The target is the sporulation protein YqfC from Caldicellulosiruptor.

Target sequence: MLKRPKKDLKQFALLSQLPPEVITDQPRITIIGDYEIVIENHKGLIGYEDAFVKINTKVSPLLIEGHKLVIERMDNETIVVRGEVRSLKYFLEAGKEK

Starting minibinder sequence: SPPELSEKNMAHLARLLIERHLGRPVPDDFDEKAWAKANRELFKEIAEKYFVGPLLEDILEVFLN

All structures here are computed models of the binder with its target, so every outcome is a prediction rather than a measurement.

Q: The binder's loop residue L5 rests against target D50. What does the replacement L5Y do in the first round?

A: It ties in silico with the parent, meaning the best design so far, and is not kept. Y5 trades the D50 contact for a backbone hydrogen bond to target E49. Binder S6 and Y50 also gain hydrogen bonds, without a net benefit.

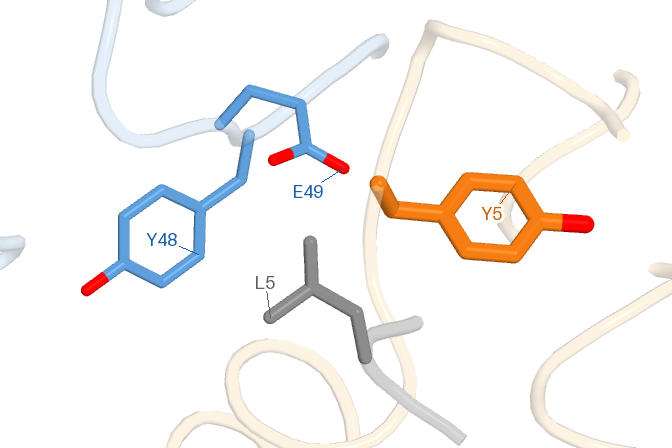
L5Y beside target Y48 and E49, with the old binder laid onto the new pose, the old side chain gray, the new one orange and target residues blue. Throughout, dashed lines are the polar contacts of just the one model drawn; the text follows the consensus of the predictions, so the two can differ.

Q: In binder helix 1, L13 touches target L45 and Y48, while R20 lies against target D75. How does L13F+R20H fare?

A: It is far inferior by the score, and the binder cannot be placed reliably. A rigid ring may crowd the space that leucine fills, although the histidine could also be responsible. The parent stays.

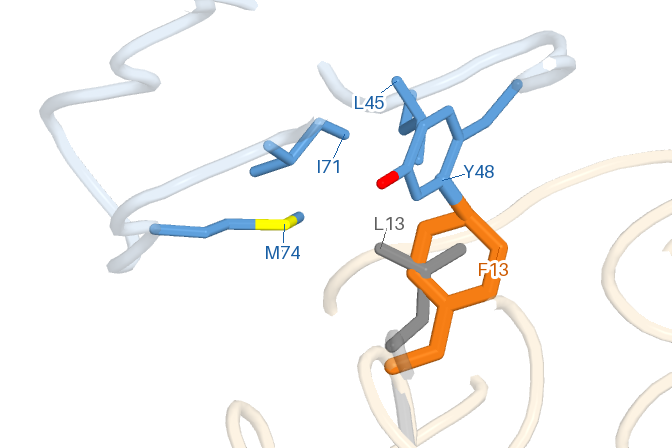
L13F with target L45, Y48, I71 and M74.

Q: Binder H12, also in helix 1, contacts target Y48 and V70 and hydrogen-bonds to the backbone of target I71. What comes of H12I?

A: This replacement is expected to reduce affinity and is dropped. No dependable complex emerges, but the isoleucine side chain cannot form hydrogen bonds, so losing the link to the target strand is a likely cause.

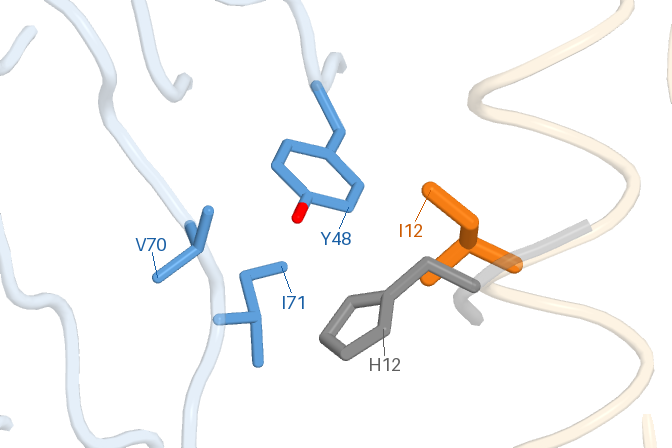
H12I with target Y48, V70 and I71.

Q: What if L13I+R20D replaces the helix 1 leucine facing target L45 and Y48 and the arginine beside target D75?

A: Predicted affinity is about the same, so the parent remains. I13 keeps both contacts and also reaches target I71 and M74, while M74 gains contact with binder L17 and loses it with binder F51. D20 puts a negative charge next to target D75. Broader packing and repulsion may cancel, or both may matter little.

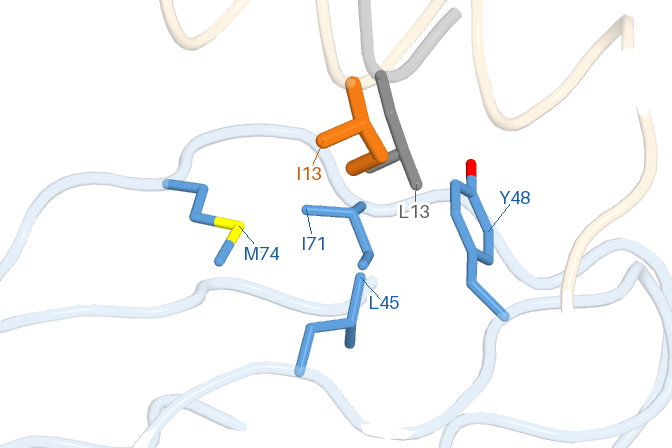
L13I among target L45, Y48, I71 and M74.

Q: Binder loop residue V52 shares a backbone hydrogen bond with target L45 and touches target I46, whereas E57 in helix 4 has no lasting target contact. How does V52A+E57K compare?

A: The pair is level with the parent by the score and is not adopted. A52 loses the I46 contact but retains the hydrogen bond, which suggests that the backbone matters more here than side-chain bulk.

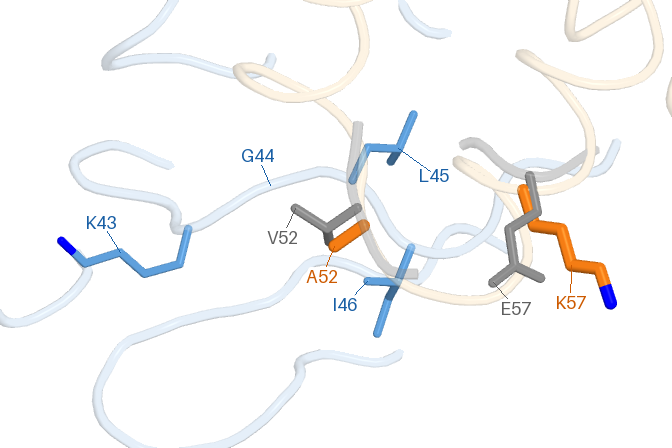
V52A+E57K, shown with target K43, G44, L45 and I46.

Q: The next round makes L13M+F51E. Binder L13 meets target L45 and Y48, and binder F51, in a loop, covers target L45 and M74. What happens?

A: The variant underperforms in silico, has no trustworthy placement and is set aside. A carboxylate is probably a poor substitute for a ring lying against two nonpolar side chains, though the effect of L13M cannot be separated out.

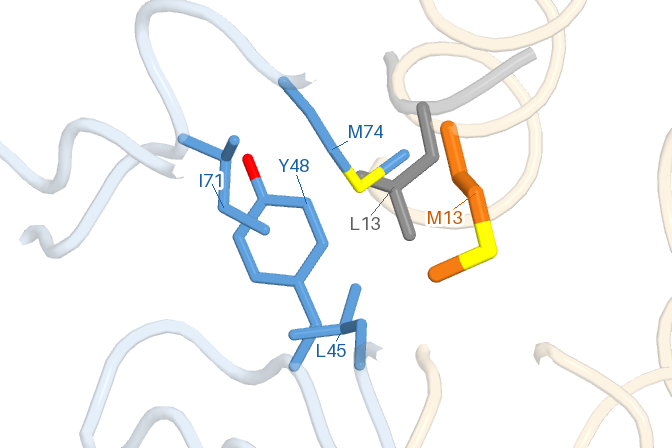
L13M with target L45, Y48, I71 and M74.

Q: The binder's terminal S1 has no regular partner on the target, while N9 in helix 1 leans on target Y48 and hydrogen-bonds to its backbone. What is the effect of S1P+N9S?

A: The pair is expected to reduce affinity, and the parent stands. The modelled arrangement is uncertain. Serine may be too short to make asparagine's hydrogen bond, but a contribution from the proline is not excluded.

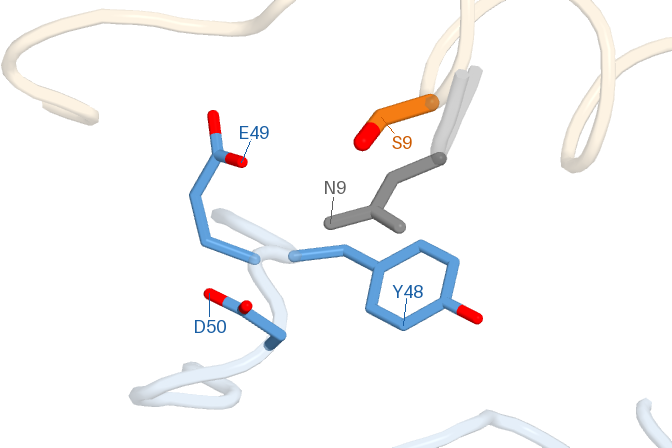
N9S near target Y48, E49 and D50.

Q: Binder L16 in helix 1 touches target I71. Y50 in binder helix 3 lies across target M74, D75 and N76, and its backbone bonds to that of target L45. Where does L16F+Y50T land?

A: It is inferior by the score and is discarded, with no clear binding geometry. Threonine probably cannot span the surface that tyrosine covers, and phenylalanine may be too bulky at position 16. Either could account for the result.

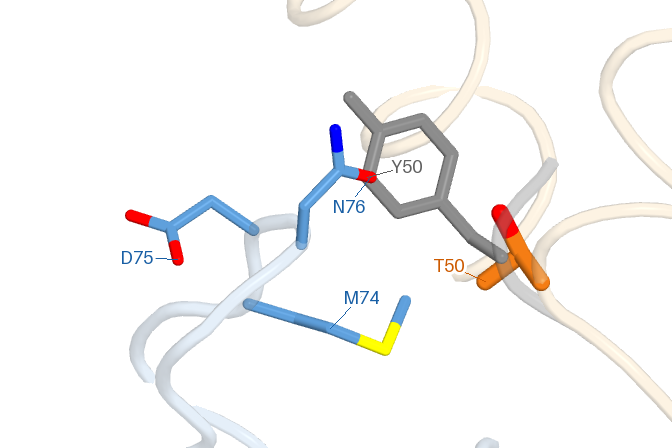
Y50T beside target M74, D75 and N76.

Q: How about L13Y+Y50H, which changes one binder residue facing target L45 and Y48 and another covering target M74, D75 and N76?

A: This combination underperforms by a wide margin in silico and is not kept. Its contacts cannot be read with confidence. As with L13F, a ring at position 13 may cause crowding, while histidine offers a smaller, more polar surface at position 50.

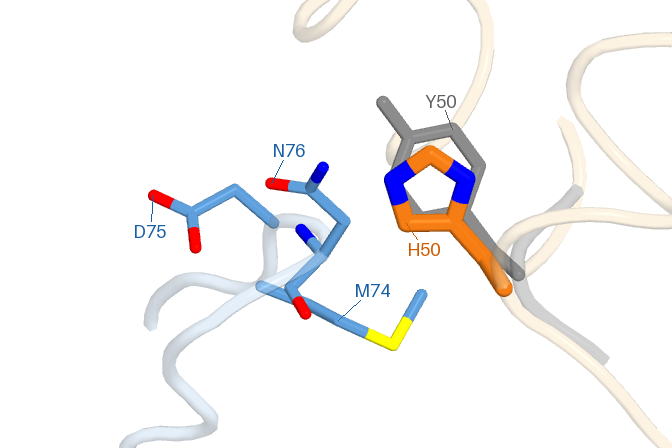
Y50H beside target M74, D75 and N76.

Q: Binder L5 still sits by target D50, and binder L13 by target L45 and Y48. What does a round with L5F+L13I bring?

A: The pair is expected to enhance affinity and becomes the parent. F5 makes a backbone hydrogen bond to target E49. I13 contacts target Y48, I71 and M74, while binder F51 loses M74. Branched isoleucine may suit this nonpolar patch, but neither replacement is tested alone, so the credit belongs to the pair.

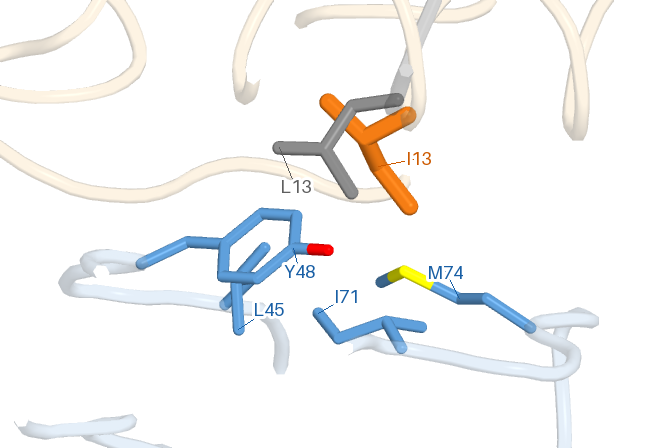
L13I with target L45, Y48, I71 and M74.

Q: In this parent, I13 touches target Y48, I71 and M74, and V52 touches target G44 while bonding to the backbone of target L45. How does I13V+V52S do?

A: By the score it is inferior, so the parent is unchanged. V13 reaches only Y48, and S52 keeps the backbone bond but leaves G44. Thinner packing at either site, or a polar hydroxyl at position 52, could be the cost.

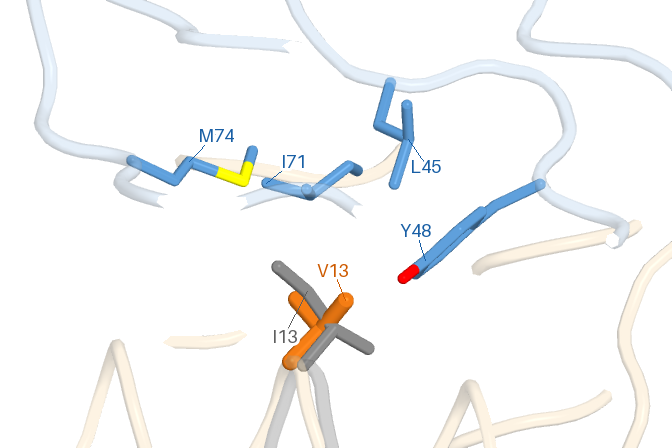
I13V with target L45, Y48, I71 and M74.

Q: What follows from L16E alone, at the helix 1 position that rests on target I71?

A: It is expected to reduce affinity sharply and is rejected. The binder finds no well-defined position. The likely reason is that glutamate removes a hydrophobic contact and brings a charge against a nonpolar side chain, where it would have to shed water.

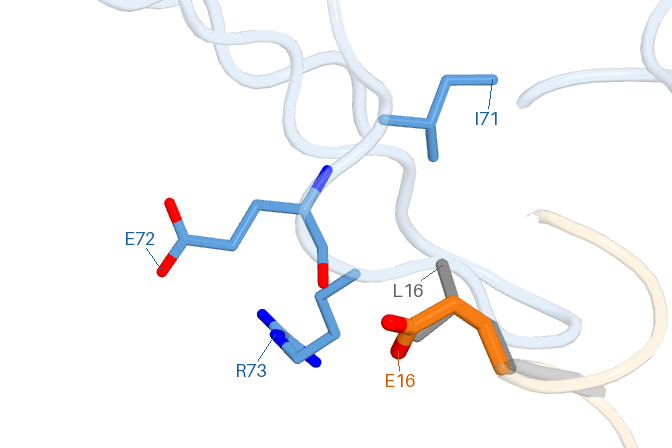
L16E near target I71, E72 and R73.

Q: L16W+K49H changes that same neighbor of target I71, along with a lysine in binder helix 3 that makes no consistent target contact. What is the result?

A: The variant is far inferior by the score, gives no reliable complex and is dropped. Tryptophan is hydrophobic but much larger than leucine. Together with the L16F round, this hints at limited room at position 16, although both rounds include a second replacement.

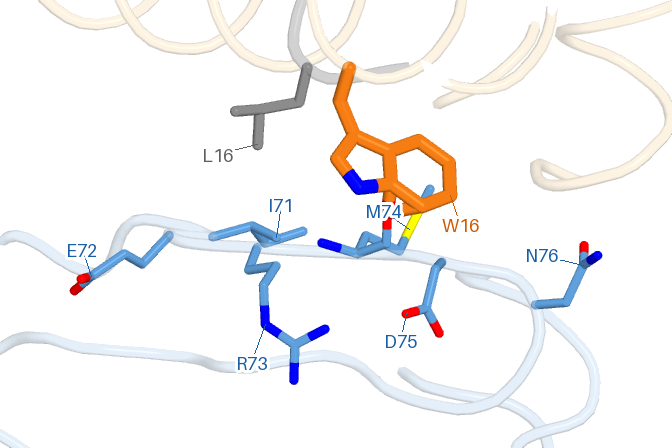
L16W with target I71, E72, R73, M74, D75 and N76.

Q: Binder L55 in helix 4 lies against target L45 and I46, and binder K49 has no stable target partner. How does K49E+L55M turn out?

A: It underperforms heavily in silico, and the parent stays. The binder's new E49 only grazes target N76. M55 keeps leucine's contacts and adds target G47, while binder V52 loses target G44. These small shifts do not explain so large a drop.

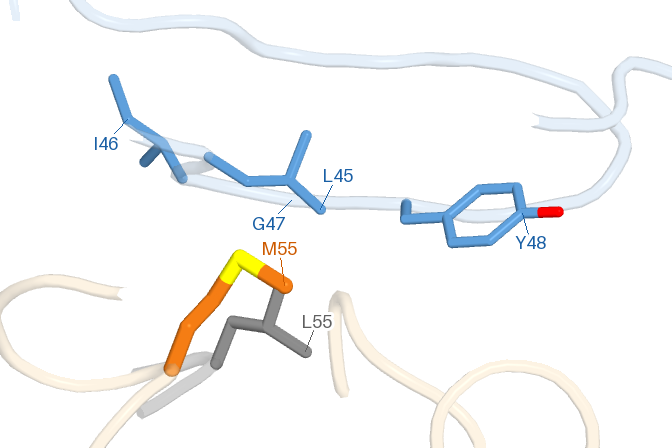
L55M along target L45, I46, G47 and Y48.

Q: L17 in binder helix 1 only brushes target M74. What does L17A do?

A: It is expected to enhance affinity greatly and is carried forward. A17 remains marginal to M74, and the contacts change elsewhere. Binder F5 now settles against target G47, E49 and F52, while binder N9 loses its bond to the target Y48 backbone and I13 leaves M74. A smaller side chain that favors helices may let helix 1 reseat, bringing the F5 loop onto the target.

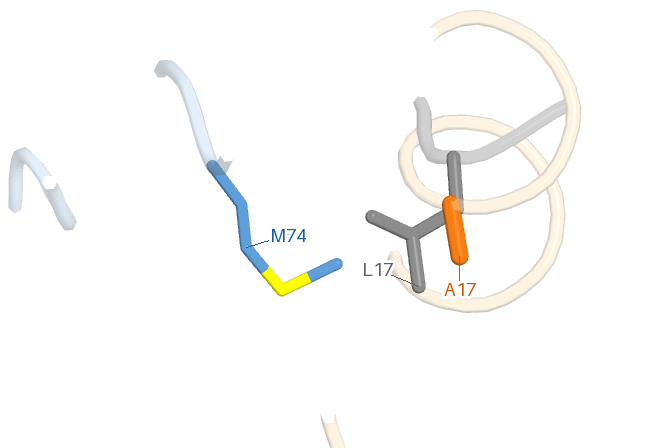
L17A near target M74.

Q: Binder I13 now touches target L45, Y48 and I71, whereas M10, in the same helix, has no persistent target contact. What happens with M10A+I13A?

A: The pair is far inferior by the score and is not retained. A13 touches only Y48, and binder F5 loses target G47, E49 and F52. Binder H12 gains a hydrogen bond to target Y48, and binder V52 a contact with target N56. M10 may help position the F5 loop from within the binder, but this round does not isolate it.

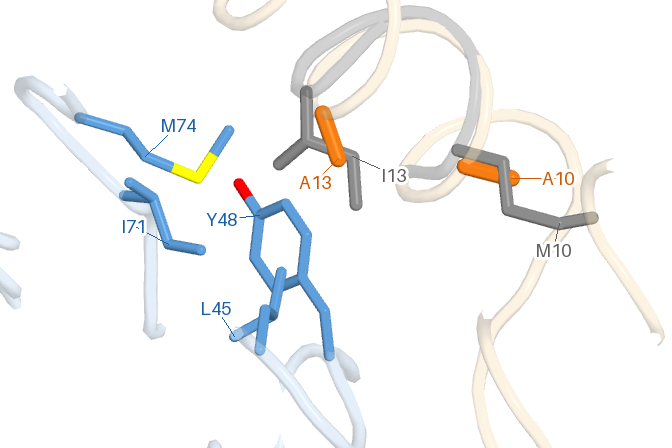
M10A+I13A, shown with target L45, Y48, I71 and M74.

Q: From the same parent, with I13 against target L45, Y48 and I71 and R20 against target M74 and D75, how does I13A+R20D compare?

A: It outperforms the parent in silico and takes its place. A13 again touches only Y48, and binder H12 loses target V70. D20 contacts D75 and hydrogen-bonds to the backbone of target N76, which may outweigh the repulsion between the two acids. I13A appears in both a loss and a gain, and R20D in an earlier tie, so their value seems to depend on the surrounding residues.

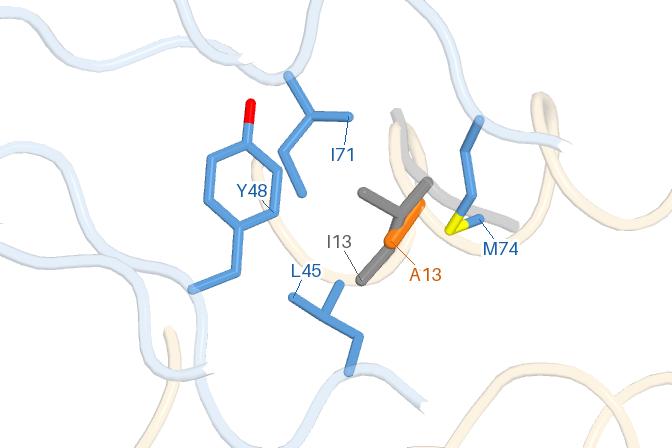
I13A with target L45, Y48, I71 and M74.

Q: Binder L55 now contacts target L45, I46 and G47 and shares a backbone hydrogen bond with I46, while K8 in helix 1 has no regular target contact. What does K8R+L55F change?

A: Expected affinity is essentially unchanged, and the parent is kept. R8 finds no lasting partner either. F55 preserves leucine's interactions and also reaches target Y48, which suggests that a ring fits here without offering a clear advantage.

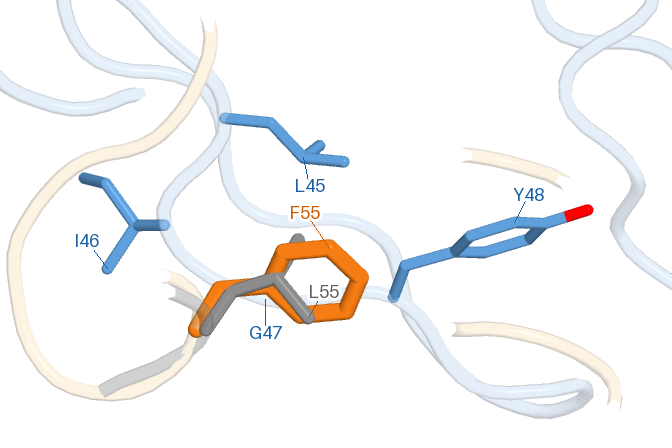
L55F along target L45, I46, G47 and Y48.

The best design of the series differs from the start by L5F+L13A+L17A+R20D. It is far superior to the start by the score, and its interface is modelled with confidence.

Its sequence: SPPEFSEKNMAHAARLAIEDHLGRPVPDDFDEKAWAKANRELFKEIAEKYFVGPLLEDILEVFLN

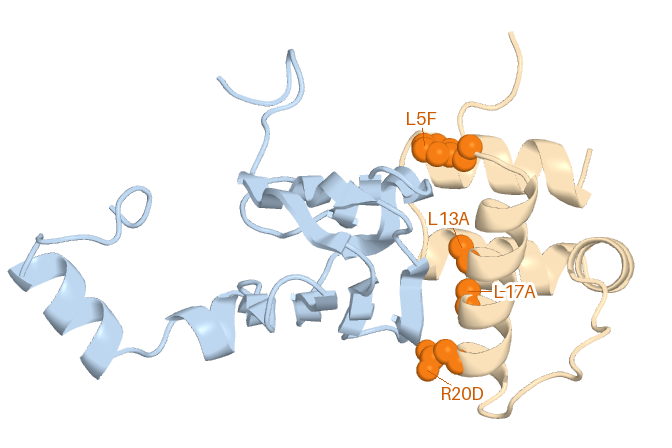
The whole final complex, with the target pale blue, the binder pale orange and the side chains that differ from the start as orange spheres.

Against this target, the predictions favor a binder that pairs with the strand backbone at target L45 and I46 and covers the nonpolar side chains of target L45, Y48, I71 and M74. Binder Y50, V52 and L55 supply the backbone bonds, with aromatic Y50 and F51 covering target M74. Alanine at position 52 and phenylalanine at 55 appear tolerated.

Along binder helix 1, the predictions favor hydrogen-bonding side chains at N9 and H12 and a medium-sized aliphatic one at L16. Alanine at position 17 gives the only gain traced to a single replacement, and accompanies the seating of binder F5 against target G47, E49 and F52. In that setting, binder A13 combined with D20, which bonds to the target N76 backbone, does best.

The clearest things to avoid are an acid at binder position 16 and the loss of histidine's hydrogen bonding at 12. Paired replacements also argue, less directly, against rings at 13 or 16, a charge at 51, smaller residues at 9, 10 or 50, and the combinations I13V+V52S and K49E+L55M. Added contacts alone do not reliably improve predicted affinity.